# Mutating an antibody Fv against a Bacillota epimerase

The target is an epimerase from Bacillota, possibly just one domain of it.

Target sequence: MDNYLEEFGKIFIKEVRDRTIDVFDRKTQGLMKSKESQLLFERVNKLNDEQKSLISDIIPQIVDLSIHNMLCLFEEHDEFQIIVGGENIADISDGLSGELYTSDGWIEKFSEQRY

Starting Fv, with heavy and light chains each numbered sequentially: VH: EVQLVESGGGLVQPGGSLRLSCAASGFTYDDYGSHWVRQAPGKGLEWVASIFTDSGVISYADSVKGRFTISADTSKNTAYLQMNSLRAEDTAVYYCARDDPDYYDPFEDTYEMVYWGQGTLVTVSS VL: DIQMTQSPSSLSASVGDRVTITCRASQSIYRSLAWYQQKPGKAPKLLIYSASSLASGVPSRFSGSRSGTDFTLTISSLQPEDFATYYCQQDGYIYSTFGQGTKVEIK

Co-folded model of the target and the binder:
């Protein structure tokens, strides 16, 4: 009802954050079809477990920095708007980029991927 | 123009073998995948096997693993399906299909079966 | 294994009707779904790829959409040449899965 911010956050985390992490996990696990993805897998597969764990840890950090920067863009540039239910979510929020990571933020609430 | 022609279908007894061929023309061999899809009489489509010759990825449906082998000869621009230990349930029209590189999504690693042959009938019956 | 459950199995409609066919994936495949049209005695033809993108040469009355694991093919105004069976297909893995098919019959 007045949950447009939470509605957007839930979909955004599942369809962007979780999806992107899944794609890169599949690339590094050899579960992709292209020559380029298999060549990447061959390099990753030669690493020891600690090095593979480091790659696994870095992937969400890059994703989270990228989606944070995207939300800052909409916060700082009112000529670009995300409209949900007729309302600009940047106007509903006290700080759109902060919705990701603050206490009870979107990643903690909605992500099924590692944080 | 891309054309695919299947051959090698026919009548075979249970336990027998057949080799299907899919000859392609009208394209440069640097495509992403070749596929076999079958359709039993009056039934829906069933994916059987895929080969991505550039990457070396090969995959099979569970119903045919250990019995069927997909391969390709790039010099002849031809894909093959070797079918061994055939069963009555393998009776179907077998289509070959090829990806179109213009439909490849490099971010999702998805390919689309754009080019299809006319199909070749395989009948497994006593 | 990914299973694709397609419904209805058949439907009858008149020329000009809006037709909707649905397909559900047993787990998330995001937008890695294609729709095919198959006429009797012919090979399948790609209609929609990436859940919602129209393949080359396909009329704009065809559209695809996704909500989570639910996918929809819509024909906005059914034409006589749209009498066919329609299949969804997941293509997000090294294996592929087709739905059971939906036969569209014109009254």
């Amino acid at each position: 009802m007045d949950n447009y911010l939470e509605e957007f956050g839930k979909i955004f985390i599942k369809e962007v954050r979780d999806r992107t992490i899944d794609v890169f996990d599949r690339k590094t696990q050899g579960l992709m079809k292209s020559k380029e993805s298999q060549l990447l897998f061959e390099r990753v597969n030669k690493l020891n477990d600690e090095q593979k764990s480091l790659i696994s840890d870095i992937i969400p950090q890059i994703v989270d920095l990228s989606i944070h920067n995207m939300l800052c863009l909409f916060e700082e540039h009112d000529e670009f708007q995300i409209i949900v239910g007729g309302e600009n979510i940047a106007d509903i929020s006290d700080g759109l980029s902060g919705e990701l990571y603050t206490s009870d933020g979107w990643i903690e609430k909605f992500s099924e991927q590692r944080y | 123009e891309v054309q695919l022609v299947e051959s090698g279908g026919g009548l075979v007894q249970p336990g027998g073998s057949l080799r299907l061929s899919c000859a392609a023309s009208g394209f440069t061999y640097d495509d992403y995948g070749s596929h076999w899809v079958r359709q039993a009489p009056g039934k829906g489509l069933e994916w059987v096997a895929s080969i991505f010759t550039d990457s070396g990825v090969i995959s099979y449906a569970d119903s045919v693993k250990g019995r069927f082998t997909i391969s390709a000869d790039t010099s002849k621009n031809t894909a093959y399906l070797q079918m061994n230990s055939l069963r009555a349930e393998d009776t179907a029209v077998y289509y070959c299909a090829r990806d179109d590189p213009d439909y490849y999504d490099p971010f999702e690693d998805t390919y689309e079966m754009v080019y299809w042959g006319q199909g070749t009938l395989v009948t497994v019956s006593s | 294994d990914i299973q694709m459950t397609q419904s209805p199995s058949s439907l009858s409609a008149s020329v000009g009707d809006r037709v909707t066919i649905t397909c559900r994936a047993s787990q998330s495949i995001y937008r890695s779904l294609a729709w095919y049209q198959q006429k009797p005695g012919k090979a399948p033809k790609l209609l929609i790829y990436s859940a919602s993108s129209l393949a080359s040469g396909v009329p704009s009355r065809f559209s695809g959409s996704r909500s989570g694991t639910d996918f929809t093919l819509t024909i906005s105004s059914l034409q006589p040449e749209d009498f066919a069976t329609y299949y969804c297909q997941q293509d997000g893995y090294i294996y592929s899965t087709f739905g059971q098919g939906t036969k569209v019959e014109i009254k």

All structures and binding outcomes here are computed predictions, with no measured affinities behind them.

## Trial 1: light Y30R

The binder bearing light Y30R is predicted to stick to the target less well than the starting design. Light Tyr30, in CDR-L1, packs on Arg19 in a target helix. Arginine keeps that packing and hydrogen-bonds to the backbone of target Glu15, but it also puts a positive charge beside Arg19. Neighbouring light Arg31 stops packing there too, so charge repulsion is a plausible cause.

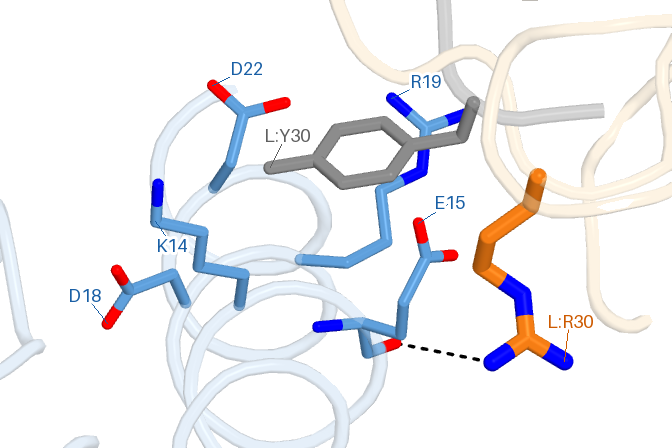
Light Y30R near target Glu15 and Arg19, with the old side chain in gray, the new one in orange and target residues in blue. Here and below, any dashes link polar atoms that lie close in one sampled model; the discussion ignores those that don't recur across predictions.

## Trial 2: heavy D54Q

Heavy D54Q is predicted to be neutral for binding. Heavy Asp54, in CDR-H2, packs on target Lys35 and forms a salt bridge with it. Glutamine keeps only the packing, and heavy Ser55 loses its contact with that lysine. The salt bridge apparently adds little, as is common for ion pairs competing with water. The aspartate stays.

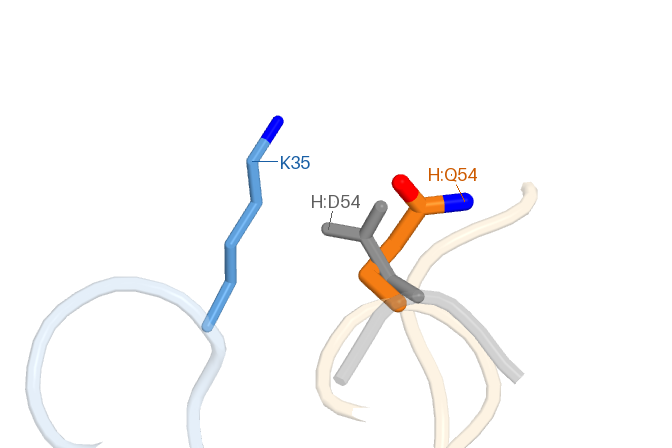
Heavy D54Q beside target Lys35.

## Trial 3: heavy F107Y/E108K

Heavy F107Y/E108K presumably makes the binder inferior to the running best. In CDR-H3, position 107 only grazes target Val23 with either ring. At 108, a salt bridge to target Arg19 becomes a close approach of two positive charges, while light Tyr30 gains a hydrogen bond to the backbone of target Asp18. The charge reversal is the likelier culprit, though the pair is not separated.

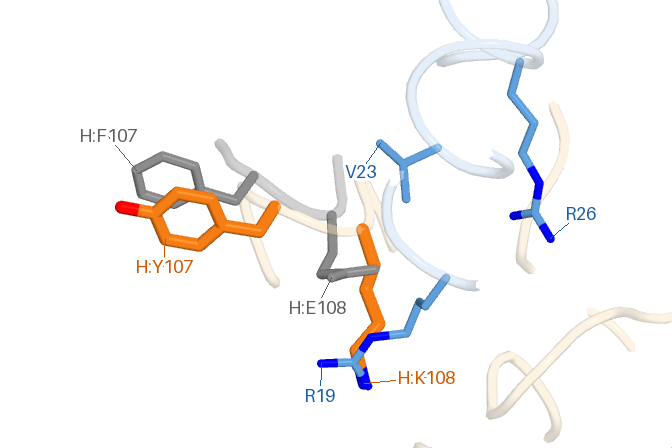
Heavy F107Y/E108K with target Arg19, Val23 and Arg26.

## Trial 4: light G92A/Y93T

With light G92A/Y93T, the binder is expected to bind better, and this becomes the running best. Both positions are in CDR-L3. Alanine gives up the glycine's backbone hydrogen bond to target Arg26 and makes only glancing contact with Arg26 and Met32. Threonine keeps the tyrosine's backbone hydrogen bond to target Lys33 and adds packing on Arg26 and Leu31.

Elsewhere, the backbone of light Ser28 now bonds to Arg26, and heavy Asp109 gains a backbone hydrogen bond to Lys33 and packing on target Ser34. The pair may seat the Fv more snugly against the target's Gly30–Ser34 loop, but neither mutation can take sole credit.

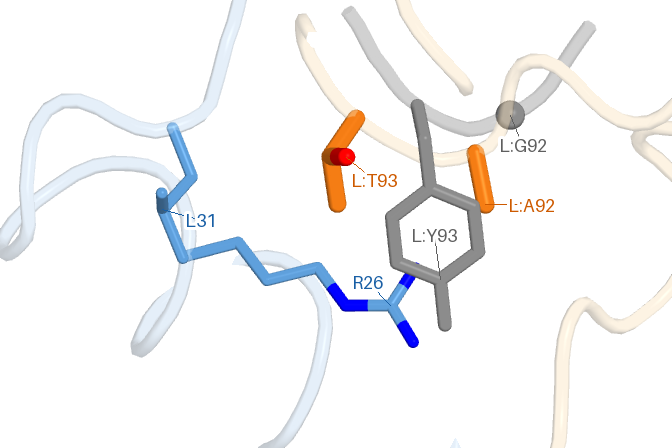
Light G92A/Y93T next to target Arg26 and Leu31.

## Trial 5: light S28L

Light S28L versus the running best: equivalent in predicted binding, so serine stays. This CDR-L1 position bonds to target Arg26 through its backbone, which leucine does equally well. Light Tyr30 gains packing on target Val23, while heavy Asp109 loses its packing on target Ser34. The side chain at 28 seems to matter little.

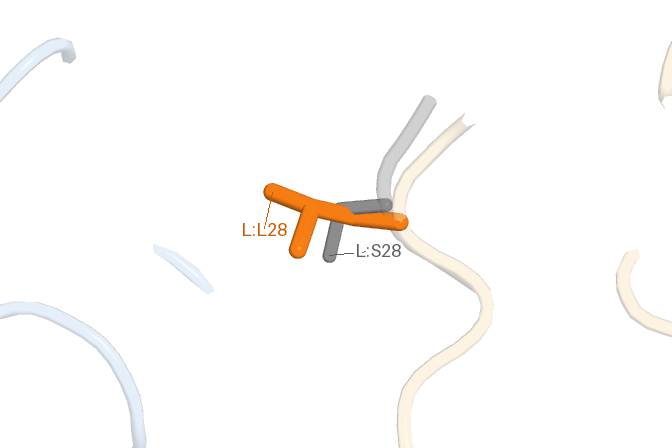
Light S28L, with no target residue close enough to be drawn.

## Trial 6: heavy F52D/S55E

The binder bearing heavy F52D/S55E is modelled to hold the target more weakly than the running best. In CDR-H2, heavy Phe52 packs on target Lys33, which aspartate hardly reaches. Heavy Ser55 hydrogen-bonds to the Lys33 backbone and packs on target Ser34, Lys35 and Gln38. Glutamate keeps only the Lys35 contact, adding a salt bridge there, and heavy Asp54 stops packing on that lysine. Acids may look attractive near lysines, but here they seem a poor trade for close fit.

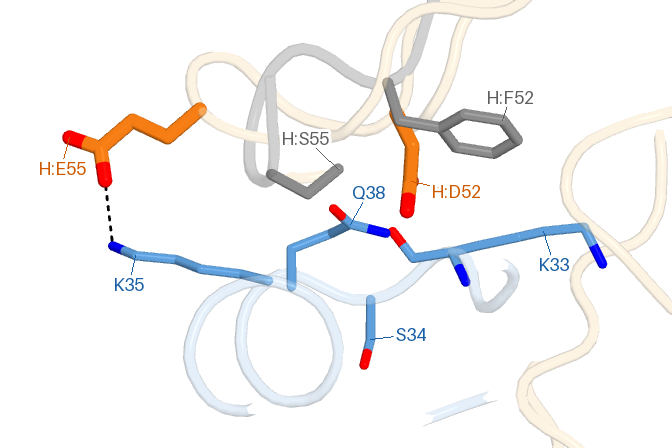
Heavy F52D/S55E with target Lys33, Ser34, Lys35 and Gln38.

## Trial 7: heavy E108K / light T93W

Applied to this binder, heavy E108K / light T93W is predicted to be highly detrimental. The lysine forfeits the salt bridge to target Arg19. Tryptophan still packs on target Arg26 but loses Leu31. Heavy Asp109 and Tyr111 both stop packing on target Lys33, and the Asp109 backbone loses its bond to it. New links from light Asp91 to Lys33 and from heavy Asp109 to target Ser37 evidently do not compensate. Either mutation, or both, could be disturbing the grip on the loop.

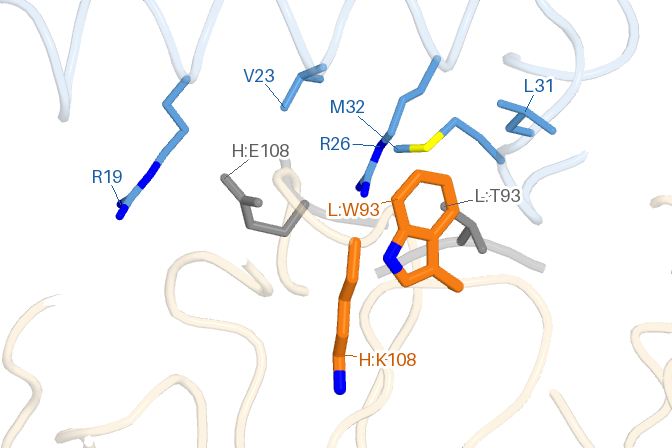
Heavy E108K / light T93W with target Arg19, Arg26, Leu31 and Met32.

## Trial 8: heavy V57Y

Heavy V57Y presumably leaves the binder inferior to the running best. Valine and tyrosine at this CDR-H2 position both pack on target Gln38, so the ring finds no new partner. Light Asp91 gains a salt bridge to target Lys33, but the backbones of heavy Asp109 and light Thr93 lose their hydrogen bonds to it. The extra bulk may shift how the loop sits.

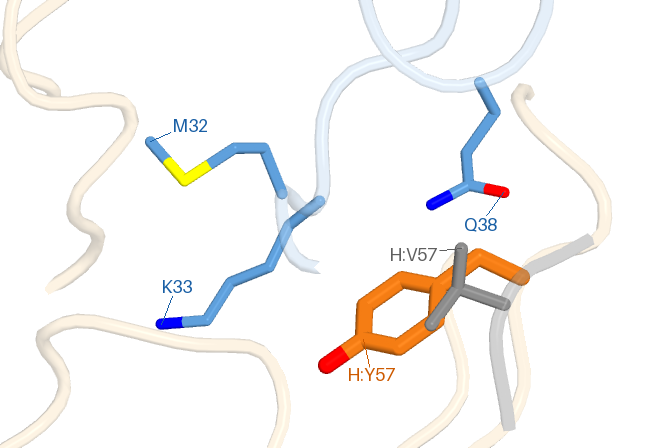
Heavy V57Y near target Met32, Lys33 and Gln38.

## Trial 9: light Y30I

If light Y30I is made, the binder is expected to bind worse. In the running best, light Tyr30 packs on target Arg19 and Asp22 and hydrogen-bonds to Asp22. Isoleucine keeps the packing but has no hydroxyl for the bond. Light Ser28 also lets go of target Arg26, and heavy Asp109 loses contacts with target Lys33. Hydrophobic bulk alone seems insufficient on this charged helix face.

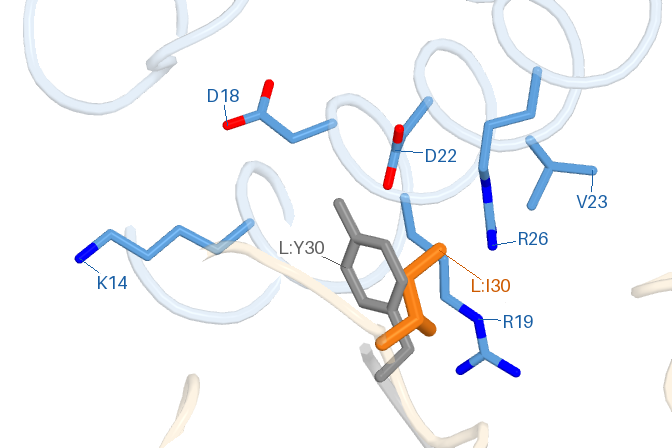
Light Y30I against target Arg19 and Asp22.

## Trial 10: light T93M/Y95V

Light T93M/Y95V versus the running best: computed to be equivalent, and not carried forward. Methionine reproduces the threonine's packing on target Arg26 and Leu31 and its backbone bond to Lys33. Light Tyr95 only brushes Leu31, and valine makes no lasting contact. Gains and losses around Lys33 appear to cancel. Position 93 evidently has room for another uncharged side chain that reaches the same partners.

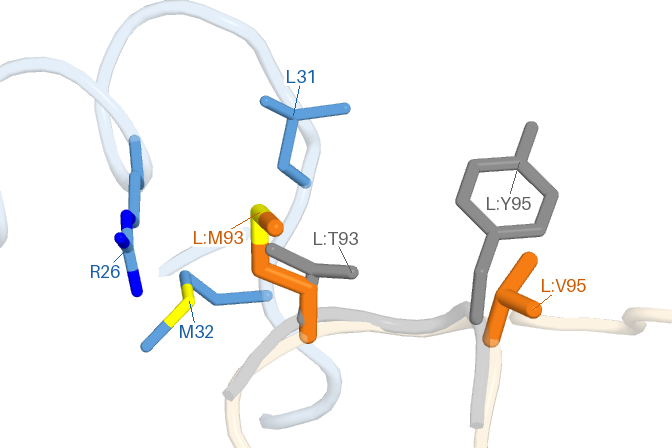
Light T93M/Y95V with target Arg26, Leu31 and Met32.

## Trial 11: light Y30R

The binder bearing light Y30R, now on the G92A/Y93T background, is predicted to stick less well than the running best. Arginine packs on target Arg19 but loses both the packing and the hydrogen bond at Asp22. The salt bridge from heavy Glu108 to Arg19 also disappears. Together with the isoleucine result, this suggests that tyrosine's uncharged, polar ring suits the spot particularly well.

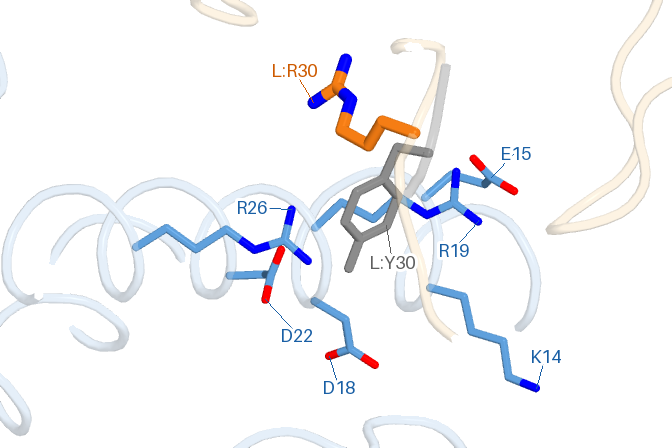
Light Y30R near target Arg19, Asp22 and Arg26.

## Trial 12: heavy D54E / light A92G

Heavy D54E / light A92G is predicted to be detrimental to binding. Glutamate packs on target Lys35 just as aspartate does. The restored glycine regains its backbone bond to target Arg26, but light Ser28 loses its own, and heavy Asp109 and light Thr93 lose backbone bonds to target Lys33. Since position 54 tolerates glutamine, suspicion falls on the more flexible glycine, though it is not tested alone.

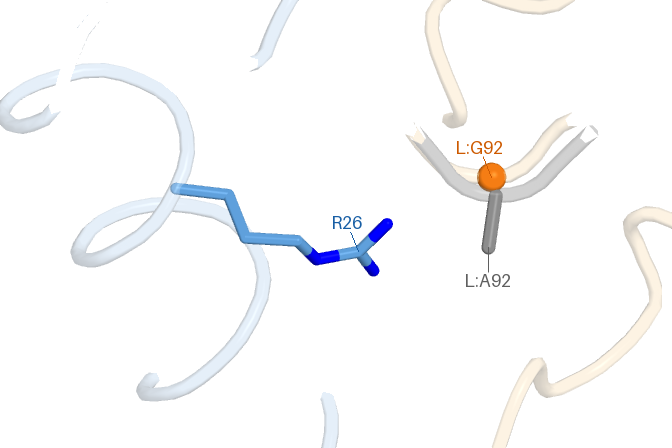
Light A92G beside target Arg26.

## Trial 13: heavy D109E

Heavy D109E presumably makes the binder superior to the running best, and it is carried forward. Heavy Asp109, in CDR-H3, already packs along target Met32, Lys33 and Ser34 and hydrogen-bonds to the loop's backbone. Glutamate keeps those bonds and, being one methylene longer, adds a salt bridge to target Lys27 and hydrogen bonds to Ser34 and Ser37.

Its packing on Lys33 goes, as does the backbone bond from light Thr93. However, light Asp91 gains a salt bridge to Lys33, and light Tyr95 packs on target Leu31. The likely benefit is the same charge with a longer reach.

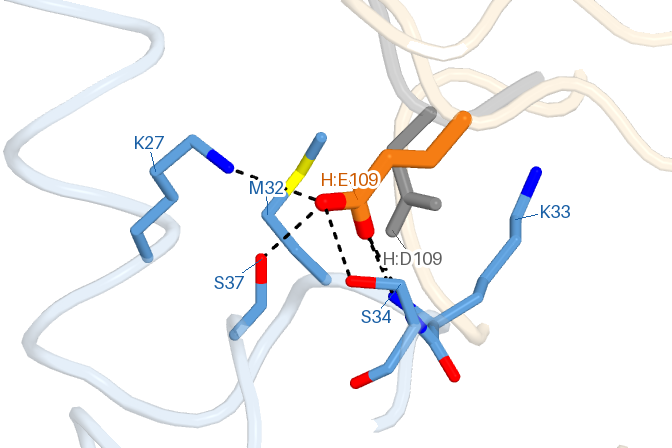
Heavy D109E among target Lys27, Met32, Lys33, Ser34 and Ser37.

## Trial 14: light S32A

If light S32A is made, the binder is expected to bind equally well. Neither side chain at this CDR-L1 position keeps contact with the target, and the rest of the interface is unchanged. The hydroxyl looks dispensable, but removing it brings no gain, so serine stays.

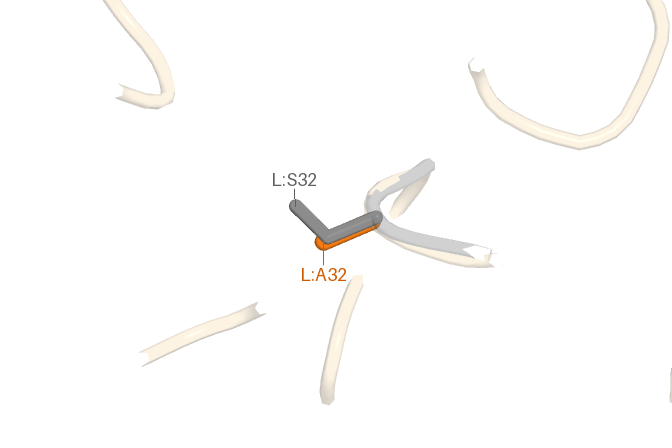
Light S32A, with no target residue near enough to show.

## Trial 15: light T93K

Light T93K versus the running best: weaker in the prediction. Lysine makes a backbone bond to target Lys33, but it gives up packing on Arg26 and Leu31 and sets a positive charge near Arg26. Heavy Glu109 and light Ser28 each lose a backbone bond to the target. Repulsion and lost packing probably both contribute.

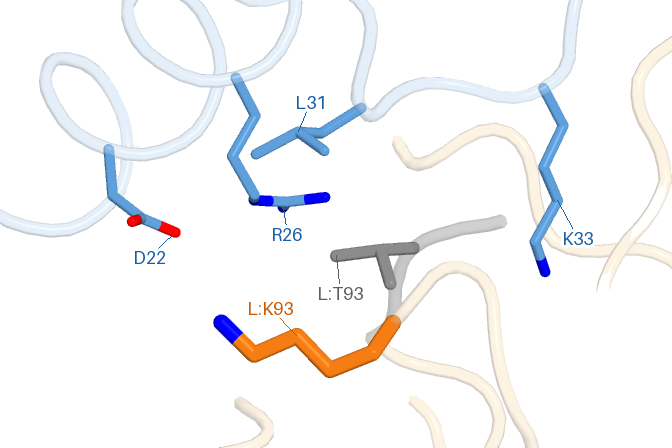
Light T93K with target Asp22, Arg26, Leu31 and Lys33.

## Trial 16: heavy V57Y

The binder bearing heavy V57Y, now alongside D109E, is modelled to stick less well than the running best. Tyrosine again packs only on target Gln38, and this time heavy Ser55 loses its hydrogen bond to the backbone of target Lys33. In both backgrounds, the larger residue seems to cost hydrogen bonding at Lys33.

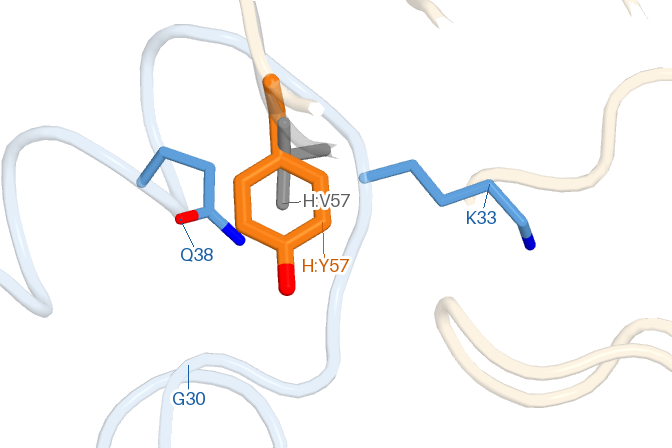
Heavy V57Y near target Gly30, Lys33 and Gln38.

## The overall best design

The best design carries heavy D109E and light G92A/Y93T. It is predicted to bind far better than the starting Fv, with a confidently modelled interface.

Final sequence: VH: EVQLVESGGGLVQPGGSLRLSCAASGFTYDDYGSHWVRQAPGKGLEWVASIFTDSGVISYADSVKGRFTISADTSKNTAYLQMNSLRAEDTAVYYCARDDPDYYDPFEETYEMVYWGQGTLVTVSS VL: DIQMTQSPSSLSASVGDRVTITCRASQSIYRSLAWYQQKPGKAPKLLIYSASSLASGVPSRFSGSRSGTDFTLTISSLQPEDFATYYCQQDATIYSTFGQGTKVEIK

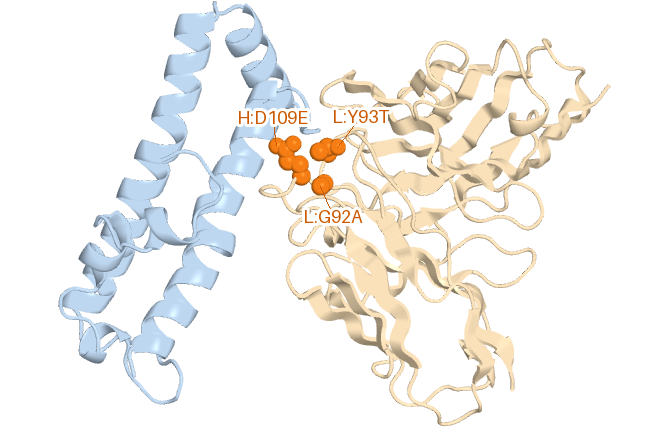
The whole final complex, with the target in pale blue, the binder in pale orange and side chains that differ from the start as orange spheres.

## What this target wants from a binder

The predictions favor a close grip on the target's Leu31–Ser34 stretch, centred on Lys33. Heavy Phe52 and Tyr111 pack on that lysine, light Asp91 pairs with its charge, and heavy Ser55 bonds to its backbone. Light Ile94 packs along the loop and makes a backbone-to-backbone bond with target Leu31. Glutamate is preferred at heavy 109, where it also reaches target Lys27 and Ser37.

In CDR-L3, the models favor alanine at light 92 together with an uncharged residue at 93 that packs on target Arg26 and Leu31, such as threonine or probably methionine. Along the target helix, they favor tyrosine at light 30 against Arg19 and Asp22, and probably an acid at heavy 108 facing Arg19. Light Arg66, in the framework, pairs with target Glu15. Light 28, light 32 and heavy 54 each tolerate a substitution.

The predictions argue against new positive charges near target Arg19 or Arg26, a bulky ring at heavy 57, and replacing heavy Phe52 and Ser55 together with acids. They also suggest that an added salt bridge is a poor bargain if it unsettles the packing and backbone hydrogen bonds around target Lys33.